Researcher: An arginine lies on a strand of this site, offering both its charge and its backbone, with a helix and a glycine-rich loop nearby. The target is a type II toxin-antitoxin system RelE/ParE family toxin from Bacteroidota.

Target sequence: MSYDLILTDNFKKEAKKLLKKYASLKSELAELGELLQEDPTLGTSLGNEIFKIRLAVASKNKGKSGGMRVMYLARIINQKIYLFSIFDKSQQDSISQKEITEILKNENLL

Starting nanobody: QVQLVESGGGSVQAGGSLRLSCAASGRIFSRLTAAWFRQAPGKERENVAVISSRDGSTYYAESVKGRFTISRDNAKNTVYLQMNSLKPEDTAVYYCAATISRTVPPSNAEYYQYWGQGTQVTVSS

The predicted pose of the binder on its target:
């Protein structure tokens, strides 16, 4: 079963900065997208169809830890996956429920 | 969801052999890079071997090169670690792990999303 992968405006904005910084990230995000379209439950569930997953980034090598955190909403019934946030784990450890709610509201996904 | 269960651990005299198996659940597993890690008492968890889902290429820690072989059987959803010429220094809990990262063959444990519970290997002199 294949899901539609949708990049929200917030995800595109956050990803643009990181794509400039990390040359390999485009390839790594493409591979993640393919895997999520096959199985949207690969990440860790936070409830309410919200998931997180850590993504290794080759150009973020040695001496830098954490990789990237990708946040997504998996609407199983509608067969849609919305990537709604991405951040550098070395600069930000987590994202609050308040932040998640605000992003999703602004994206008209709540 | 991917679940991993190791088996095949045990006690063996130095110079002996053991074969570890890692049974995986989930049809996506054949697309994940798999690895073996180990952790000896008082030491950090370290990578032992990796097998890439992309092209089947393998990587080994220097301390096990020539003695250990990682392999996988996608039809059985299983990854193996053949351990030959075992030394007391190989004594550790061995963990099977898997990662969605297909282009980065990471030896760093933080990049692995799925882990088994571990199986004890004890090598006596």
């Amino acid at each position: 079963m294949s899901y539609d992968l949708i990049l929200t405006d917030n995800f595109k904005k956050e990803a643009k900065k990181l794509l400039k910084k990390y040359a390999s990230l485009k390839s790594e995000l493409a591979e993640l997208g393919e895997l999520l379209q096959e199985d949207p439950t690969l990440g860790t569930s936070l409830g309410n169809e919200i998931f997180k997953i850590r993504l290794a980034v080759a150009s973020k090598n040695k001496g830098k830890s954490g990789g990237m955190r990708v946040m997504y909403l998996a609407r199983i019934i509608n067969q849609k996956i919305y990537l709604f946030s991405i951040f550098d784990k070395s600069q930000q450890d987590s994202i609050s429920q308040k932040e998640i709610t605000e992003i999703l509201k602004n994206e008209n996904l709540l | 969801q991917v679940q991993l269960v190791e088996s095949g651990g045990g006690s063996v005299q130095a110079g002996g052999s053991l074969r570890l198996s890692c049974a995986a659940s989930g049809r996506i597993f054949s697309r994940l890079t798999a690895a073996w890690f180990r952790q000896a008492p008082g030491k950090e968890r370290e990578n032992v071997a990796v097998i890439s889902s992309r092209d089947g290429s393998t990587y080994y820690a220097e301390s096990v090169k020539g003695r250990f072989t990682i392999s996988r059987d996608n039809a059985k959803n299983t990854v193996y670690l053949q351990m030959n010429s075992l030394k007391p220094e190989d004594t550790a809990v061995y963990y099977c792990a898997a990662t969605i990262s297909r282009t980065v063959p990471p030896s760093n444990a933080e990049y692995y999303q799925y882990w088994g519970q571990g199986t004890q290997v004890t090598v006596s002199s």

How do they meet?

Modeller: All structures and outcomes here are computed, not measured. Numbering runs sequentially along each chain, and both have an Arg54. The target's is held by Glu110 and Gln113 in the binder's CDR3 loop. Binder Ile100, also in CDR3, rests on target Leu32, Leu35 and Ile53, while Arg31 in CDR1 forms salt bridges with target Glu34 and Glu38.

Researcher: What does I28L/T99L/P106F do? Binder Ile28 touches target Leu35 and Glu38; Thr99 and Pro106 have no steady partners.

Modeller: Predicted affinity rises, and this candidate becomes the incumbent, the base for further replacements. Leu28 lies against target Glu38 and Leu42, Leu99 grazes target Ala56, and Phe106 covers target Ala56, Val57 and Ala58. Hydrogen bonds appear elsewhere, though binder Glu110 loses its salt bridge. Burying that nonpolar patch plausibly helps, but no replacement is tested alone.

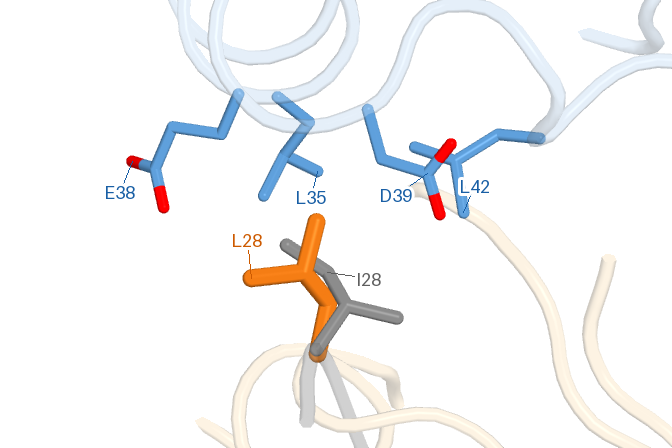
I28L is shown with the old side chain gray, the new one orange, and target Leu35, Glu38, Asp39 and Leu42 blue. The close-ups each come from a single predicted structure, whose polar contacts are dashed; the text follows the consensus of the predictions, so the two can differ.

Researcher: And R27N/E110Y/Q113H? The old residues hydrogen-bond to the target backbone: Arg27 at Glu38, Glu110 at Gly66, and Gln113 at Arg54. Gln113 also bonds to target Thr44.

Modeller: Predicted affinity falls. Tyr110 reaches target Lys64 and Lys89, and His113 keeps the backbone bond, but the bonds to target Glu38, Thr41, Thr44 and Gly66 go. Those losses probably outweigh the gains.

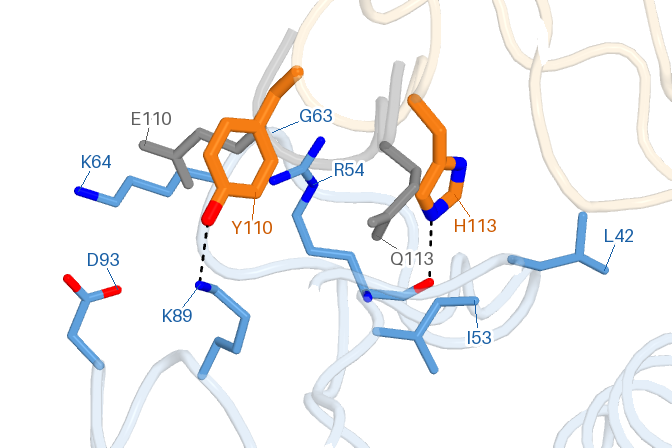
E110Y and Q113H appear with target Ile53, Arg54, Lys64 and Lys89.

Researcher: What about L28I/P105K/Y111W? Leu28 meets target Glu38 and Leu42, Pro105 brushes target Lys62, and Tyr111 lies on target Ala56, Gly66 and Gly67.

Modeller: Predicted affinity falls sharply, and the binder cannot be placed reliably. The starting design accommodates Ile28, so I suspect the added charge or the larger ring.

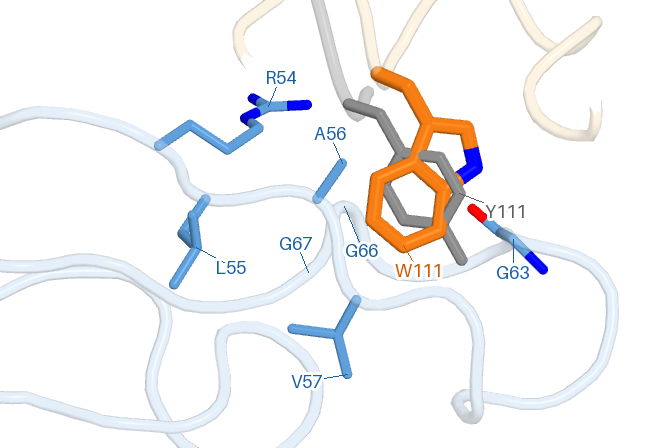
Y111W is shown beside target Ala56, Gly66 and Gly67.

Researcher: R27L/I100T/E110Q changes the residues bonded to target Glu38 and Gly66, and the isoleucine on target Leu32, Leu35 and Ile53. What follows?

Modeller: A large fall in predicted affinity, with no dependable binding arrangement. Smaller, polar threonine may suit that hydrophobic patch poorly, and leucine cannot supply arginine's side-chain hydrogen bond.

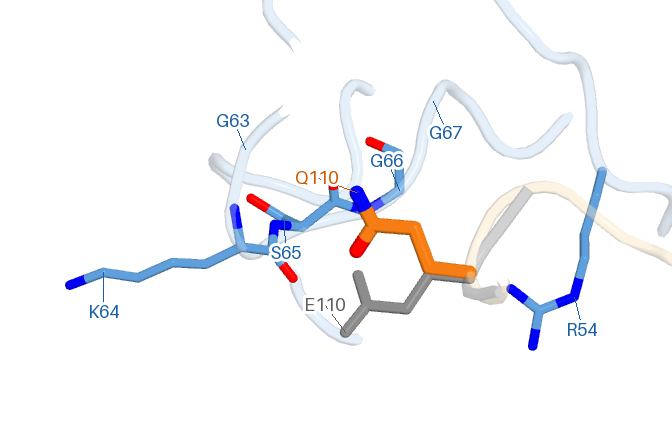
E110Q, overlaid on the earlier design's pose, appears with target Arg54, Ser65 and Gly66.

Researcher: How does I100M/Q113W/Y114L fare? Ile100 occupies that patch, Gln113 bonds to target Thr44 and Arg54, and Tyr114 to target Leu42's backbone.

Modeller: Predicted affinity falls steeply, leaving the new contacts uncertain. Leucine lacks tyrosine's hydroxyl, and tryptophan may crowd the target's strands.

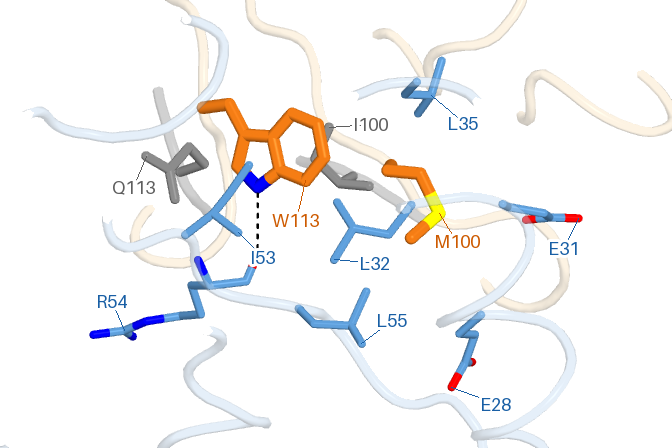
I100M and Q113W are drawn with target Leu32, Leu35, Ile53 and Arg54.

Researcher: And L28Y/S107G/Y112R? Leu28 sits against target Glu38 and Leu42, Ser107 has no stable contact, and Tyr112 skims target Arg54.

Modeller: Here predicted affinity falls a long way, and no trustworthy pose emerges. Crowding at binder position 28 or a looser CDR3 could be responsible.

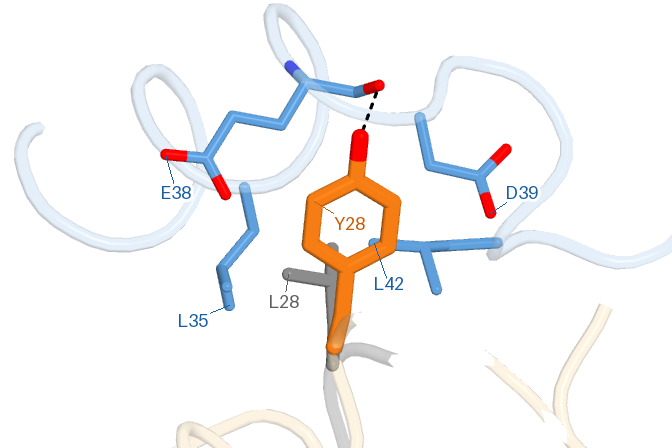
L28Y appears beside target Leu35, Glu38 and Leu42.

Researcher: What of T33N/P105T/A109P? Thr33 and Ala109 lack steady contacts, and Pro105 only brushes target Lys62.

Modeller: Predicted affinity rises, making this the incumbent. Thr105 hydrogen-bonds to target Asn61 through backbone and side chain, while Asn33 and Pro109 find no steady partners. Binder Arg54 gains a salt bridge to target Glu31, and binder Glu110 lets go of target Gly66. The new polar contacts may help, as may proline's stiffening of the loop; their shares cannot be separated.

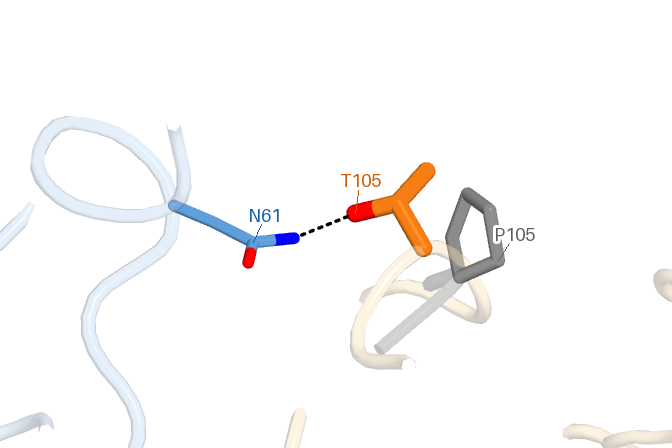
P105T is shown with target Asn61.

Researcher: Take R54F/I100F/Q113R. Binder Arg54 has that salt bridge, Ile100 now touches target Glu31 and Leu35, and Gln113 bonds to target Thr44 and Arg54.

Modeller: Predicted affinity falls heavily, with no clear placement. Phenylalanine cannot keep the salt bridge, and Arg113 may be repelled by target Arg54.

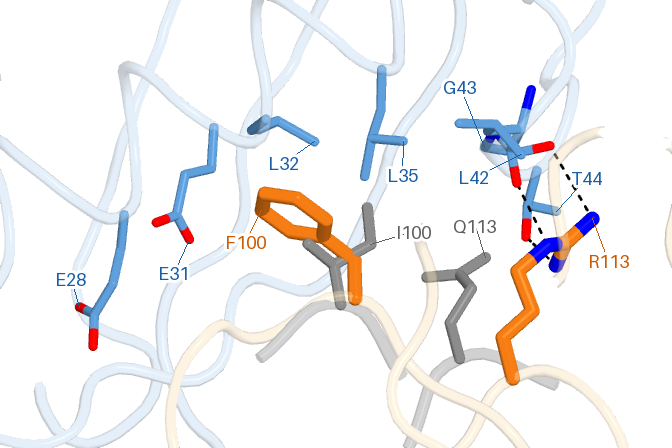
I100F and Q113R appear with target Glu31, Leu35 and Thr44.

Researcher: And T105L/Y111D/Q113E? Thr105 bonds to target Asn61, Tyr111 covers target Ala56, Asn61, Gly66 and Gly67, and Gln113 holds the target's strands.

Modeller: Predicted affinity stays about level, so the incumbent remains. Glu113 keeps glutamine's contacts and adds a salt bridge to target Arg54; Asp111 touches target Ala56 and bonds to target Gly67's backbone. These gains may offset losing Thr105's bonds and binder Arg54's salt bridge.

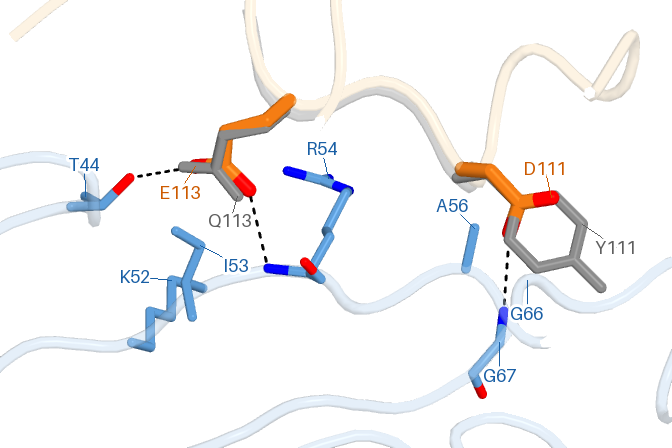
Y111D and Q113E are drawn with target Thr44, Arg54, Ala56 and Gly67.

Researcher: What happens with L32R/R102H/Y111I? Binder Leu32 grazes target Leu35, Arg102 rests on target Ser27, and Tyr111 on the glycine-rich loop.

Modeller: Predicted affinity falls sharply, and the pose is unresolved. A charge near target Leu35 may be costly, and branched isoleucine may fit the loop poorly.

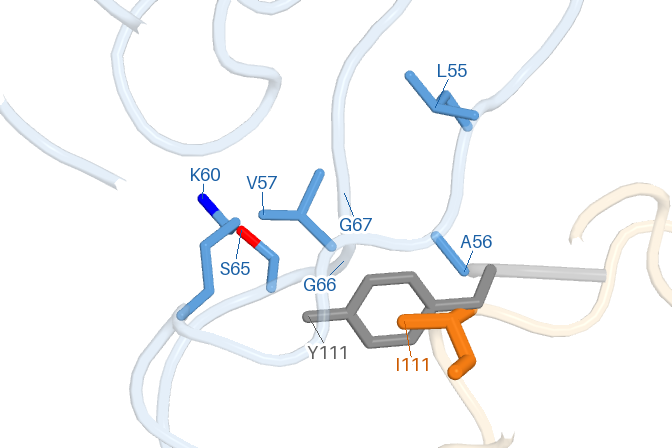
Y111I appears with target Ala56, Gly66 and Gly67.

Researcher: And L32M/R102Y/Y111F, starting from those same contacts?

Modeller: Again predicted affinity falls a long way. Met32 brushes target Leu42, while Tyr102 and Phe111 keep their predecessors' partners. Binder Gln1 loses its bonds to target Asp39 and Thr41, and Gln113 its bond to target Thr44. These changes hardly explain so large a fall.

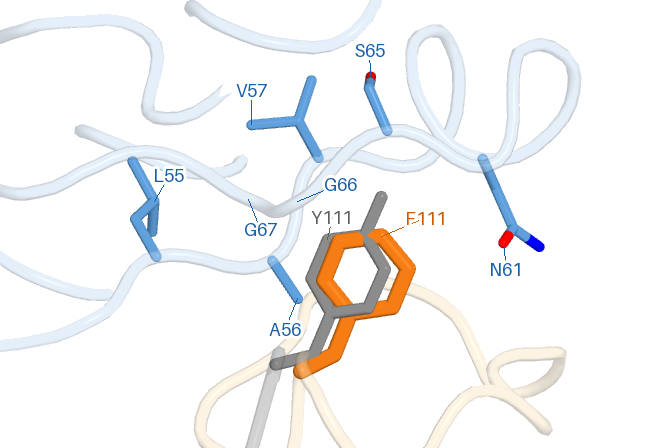
Y111F is shown with target Ala56, Asn61, Gly66 and Gly67.

Researcher: How about R27Y/R54N/Q113K? The binder's arginines pair with target Glu38 and Glu31 respectively, and Gln113 bonds to target Thr44 and Arg54.

Modeller: The fall in predicted affinity is large, with no credible docking. The likely trouble is charge: the acidic helix loses partners, and lysine would approach target Arg54.

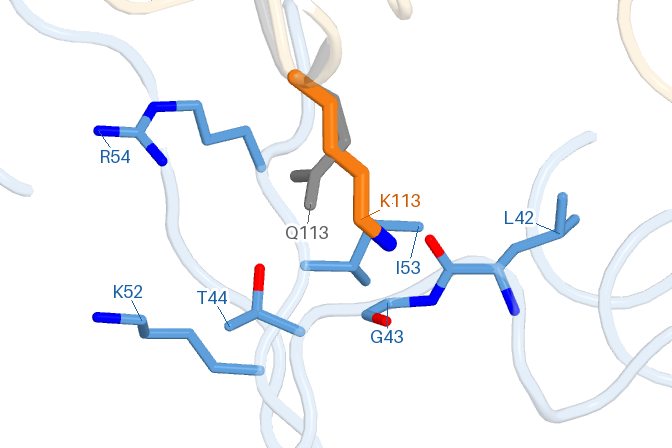
Q113K, overlaid on the earlier design's pose, appears with target Thr44, Ile53 and Arg54.

Researcher: Consider R54S/T105P/N108P. The old residues bond to target Glu31, Asn61 and the backbone of Ser65, respectively.

Modeller: Predicted affinity falls steeply. None of the new residues holds a steady contact, and binder Arg27 loses its salt bridge. New contacts from binder Thr103 and Val104 apparently cannot compensate. Proline lacks a backbone hydrogen-bond donor and may also reshape CDR3.

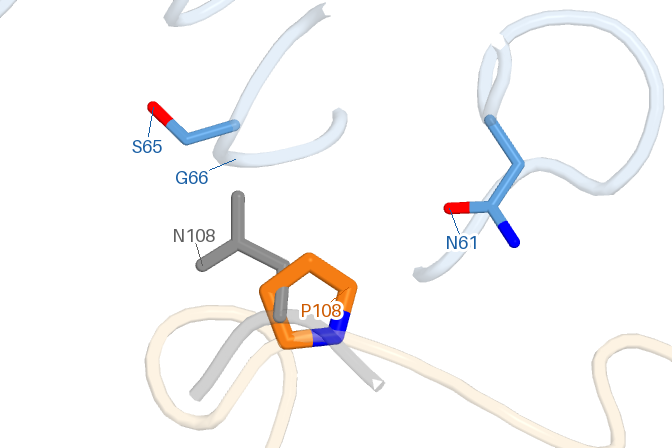
N108P is drawn with target Asn61, Ser65 and Gly66.

Researcher: And L99I/I100V/Q113E? Leu99 skims target Ala56, Ile100 touches target Glu31 and Leu35, and Gln113 holds the target's strands.

Modeller: Predicted affinity falls. Ile99 settles against target Ala56 and Glu113 forms its salt bridge, but Val100 leaves the helix for target Ile53, and binder Arg27's salt bridge goes. Since Q113E also occurs in a level candidate, I suspect the other replacements, perhaps the shorter valine.

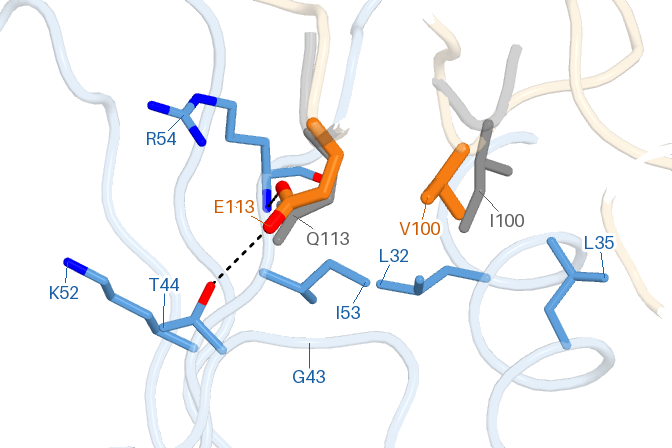
Q113E and I100V appear with target Leu35, Thr44, Ile53 and Arg54.

Researcher: What does L28R/T103L/Y111E give? Leu28 meets target Glu38 and Leu42, Thr103 grazes target Ala58, and Tyr111 covers the glycine-rich loop.

Modeller: A sharp fall in predicted affinity, without a reliable pose. Arginine may sit badly against target Leu42. Negative charge at binder position 111 is an incomplete explanation, given the level candidate with aspartate.

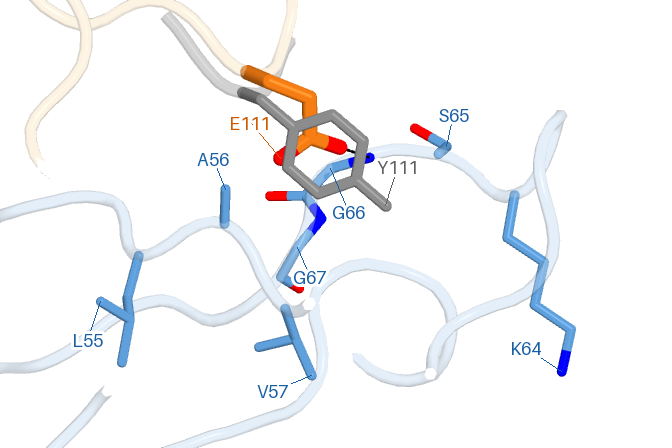
Y111E is shown beside target Ala56, Gly66 and Gly67.

Researcher: And L32I/F106N/Y112W? Binder Leu32 and Tyr112 lightly touch target Leu35 and Arg54 respectively; Phe106 covers target Ala56, Val57, Ala58 and Asn61.

Modeller: Predicted affinity falls greatly, and placement is uncertain. Small, polar asparagine probably cannot cover that largely nonpolar surface, though the other replacements may contribute.

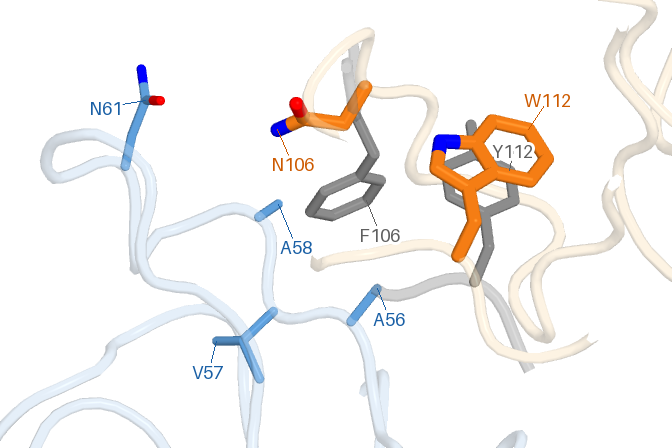
F106N and Y112W appear with target Ala56, Val57, Ala58 and Asn61.

Researcher: What about L32N/F106L/Y111F? Binder Leu32 and Phe106 have those same contacts, and Tyr111 lies on the glycine-rich loop.

Modeller: Predicted affinity falls sharply, with no convincing complex. Leucine may not substitute for a flat ring, but the other candidate combining Y111F with a replacement of binder Leu32 also falls far, so the cause stays open.

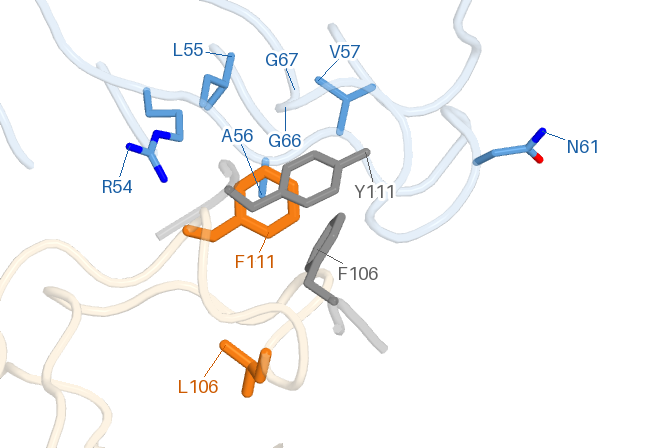
Y111F and F106L are drawn with target Ala56, Val57, Asn61 and Gly66.

Researcher: Which design is best overall?

Modeller: The one carrying I28L/T33N/T99L/P105T/P106F/A109P. Its predicted affinity is far above the starting design's, and its modelled interface is moderately confident.

Final sequence: QVQLVESGGGSVQAGGSLRLSCAASGRLFSRLNAAWFRQAPGKERENVAVISSRDGSTYYAESVKGRFTISRDNAKNTVYLQMNSLKPEDTAVYYCAALISRTVTFSNPEYYQYWGQGTQVTVSS

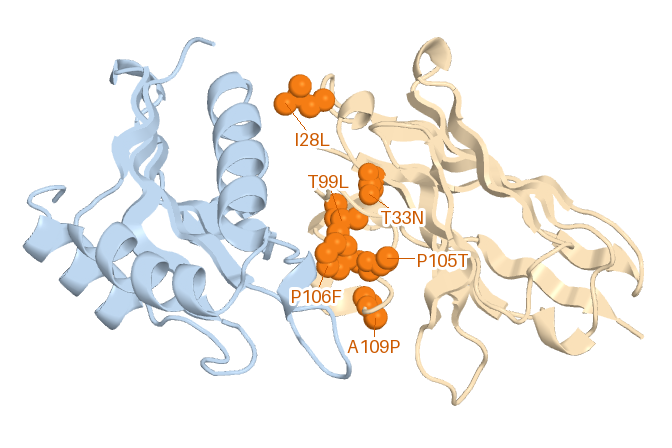
The whole final complex shows the target in pale blue and the binder in pale orange, with side chains that differ from the start as orange spheres.

Researcher: So what does this target want from a binder?

Modeller: The replacements come in groups, so preferences at single positions are inferences. Along the target's acidic helix, the predictions favor binder arginines at 27, 31 and 54, with Leu28 and Ile100 covering nearby nonpolar surface and Tyr114 bonding to target Leu42's backbone.

At the strands, they favor glutamine, or possibly glutamate, at binder position 113 to bond with target Thr44 and Arg54. Binder Glu110 adds a backbone bond to that arginine and salt bridges to target Arg69 and Lys89. Around target Ala56 and the following loop, they favor aromatic Phe106, hydrogen-bonding Thr105 and Asn108, and Tyr111, although aspartate there is tolerated in one combination.

They disfavor combinations that put a positive or bulky residue at binder position 113, replace Ile100 or Phe106, or remove the arginines facing the helix.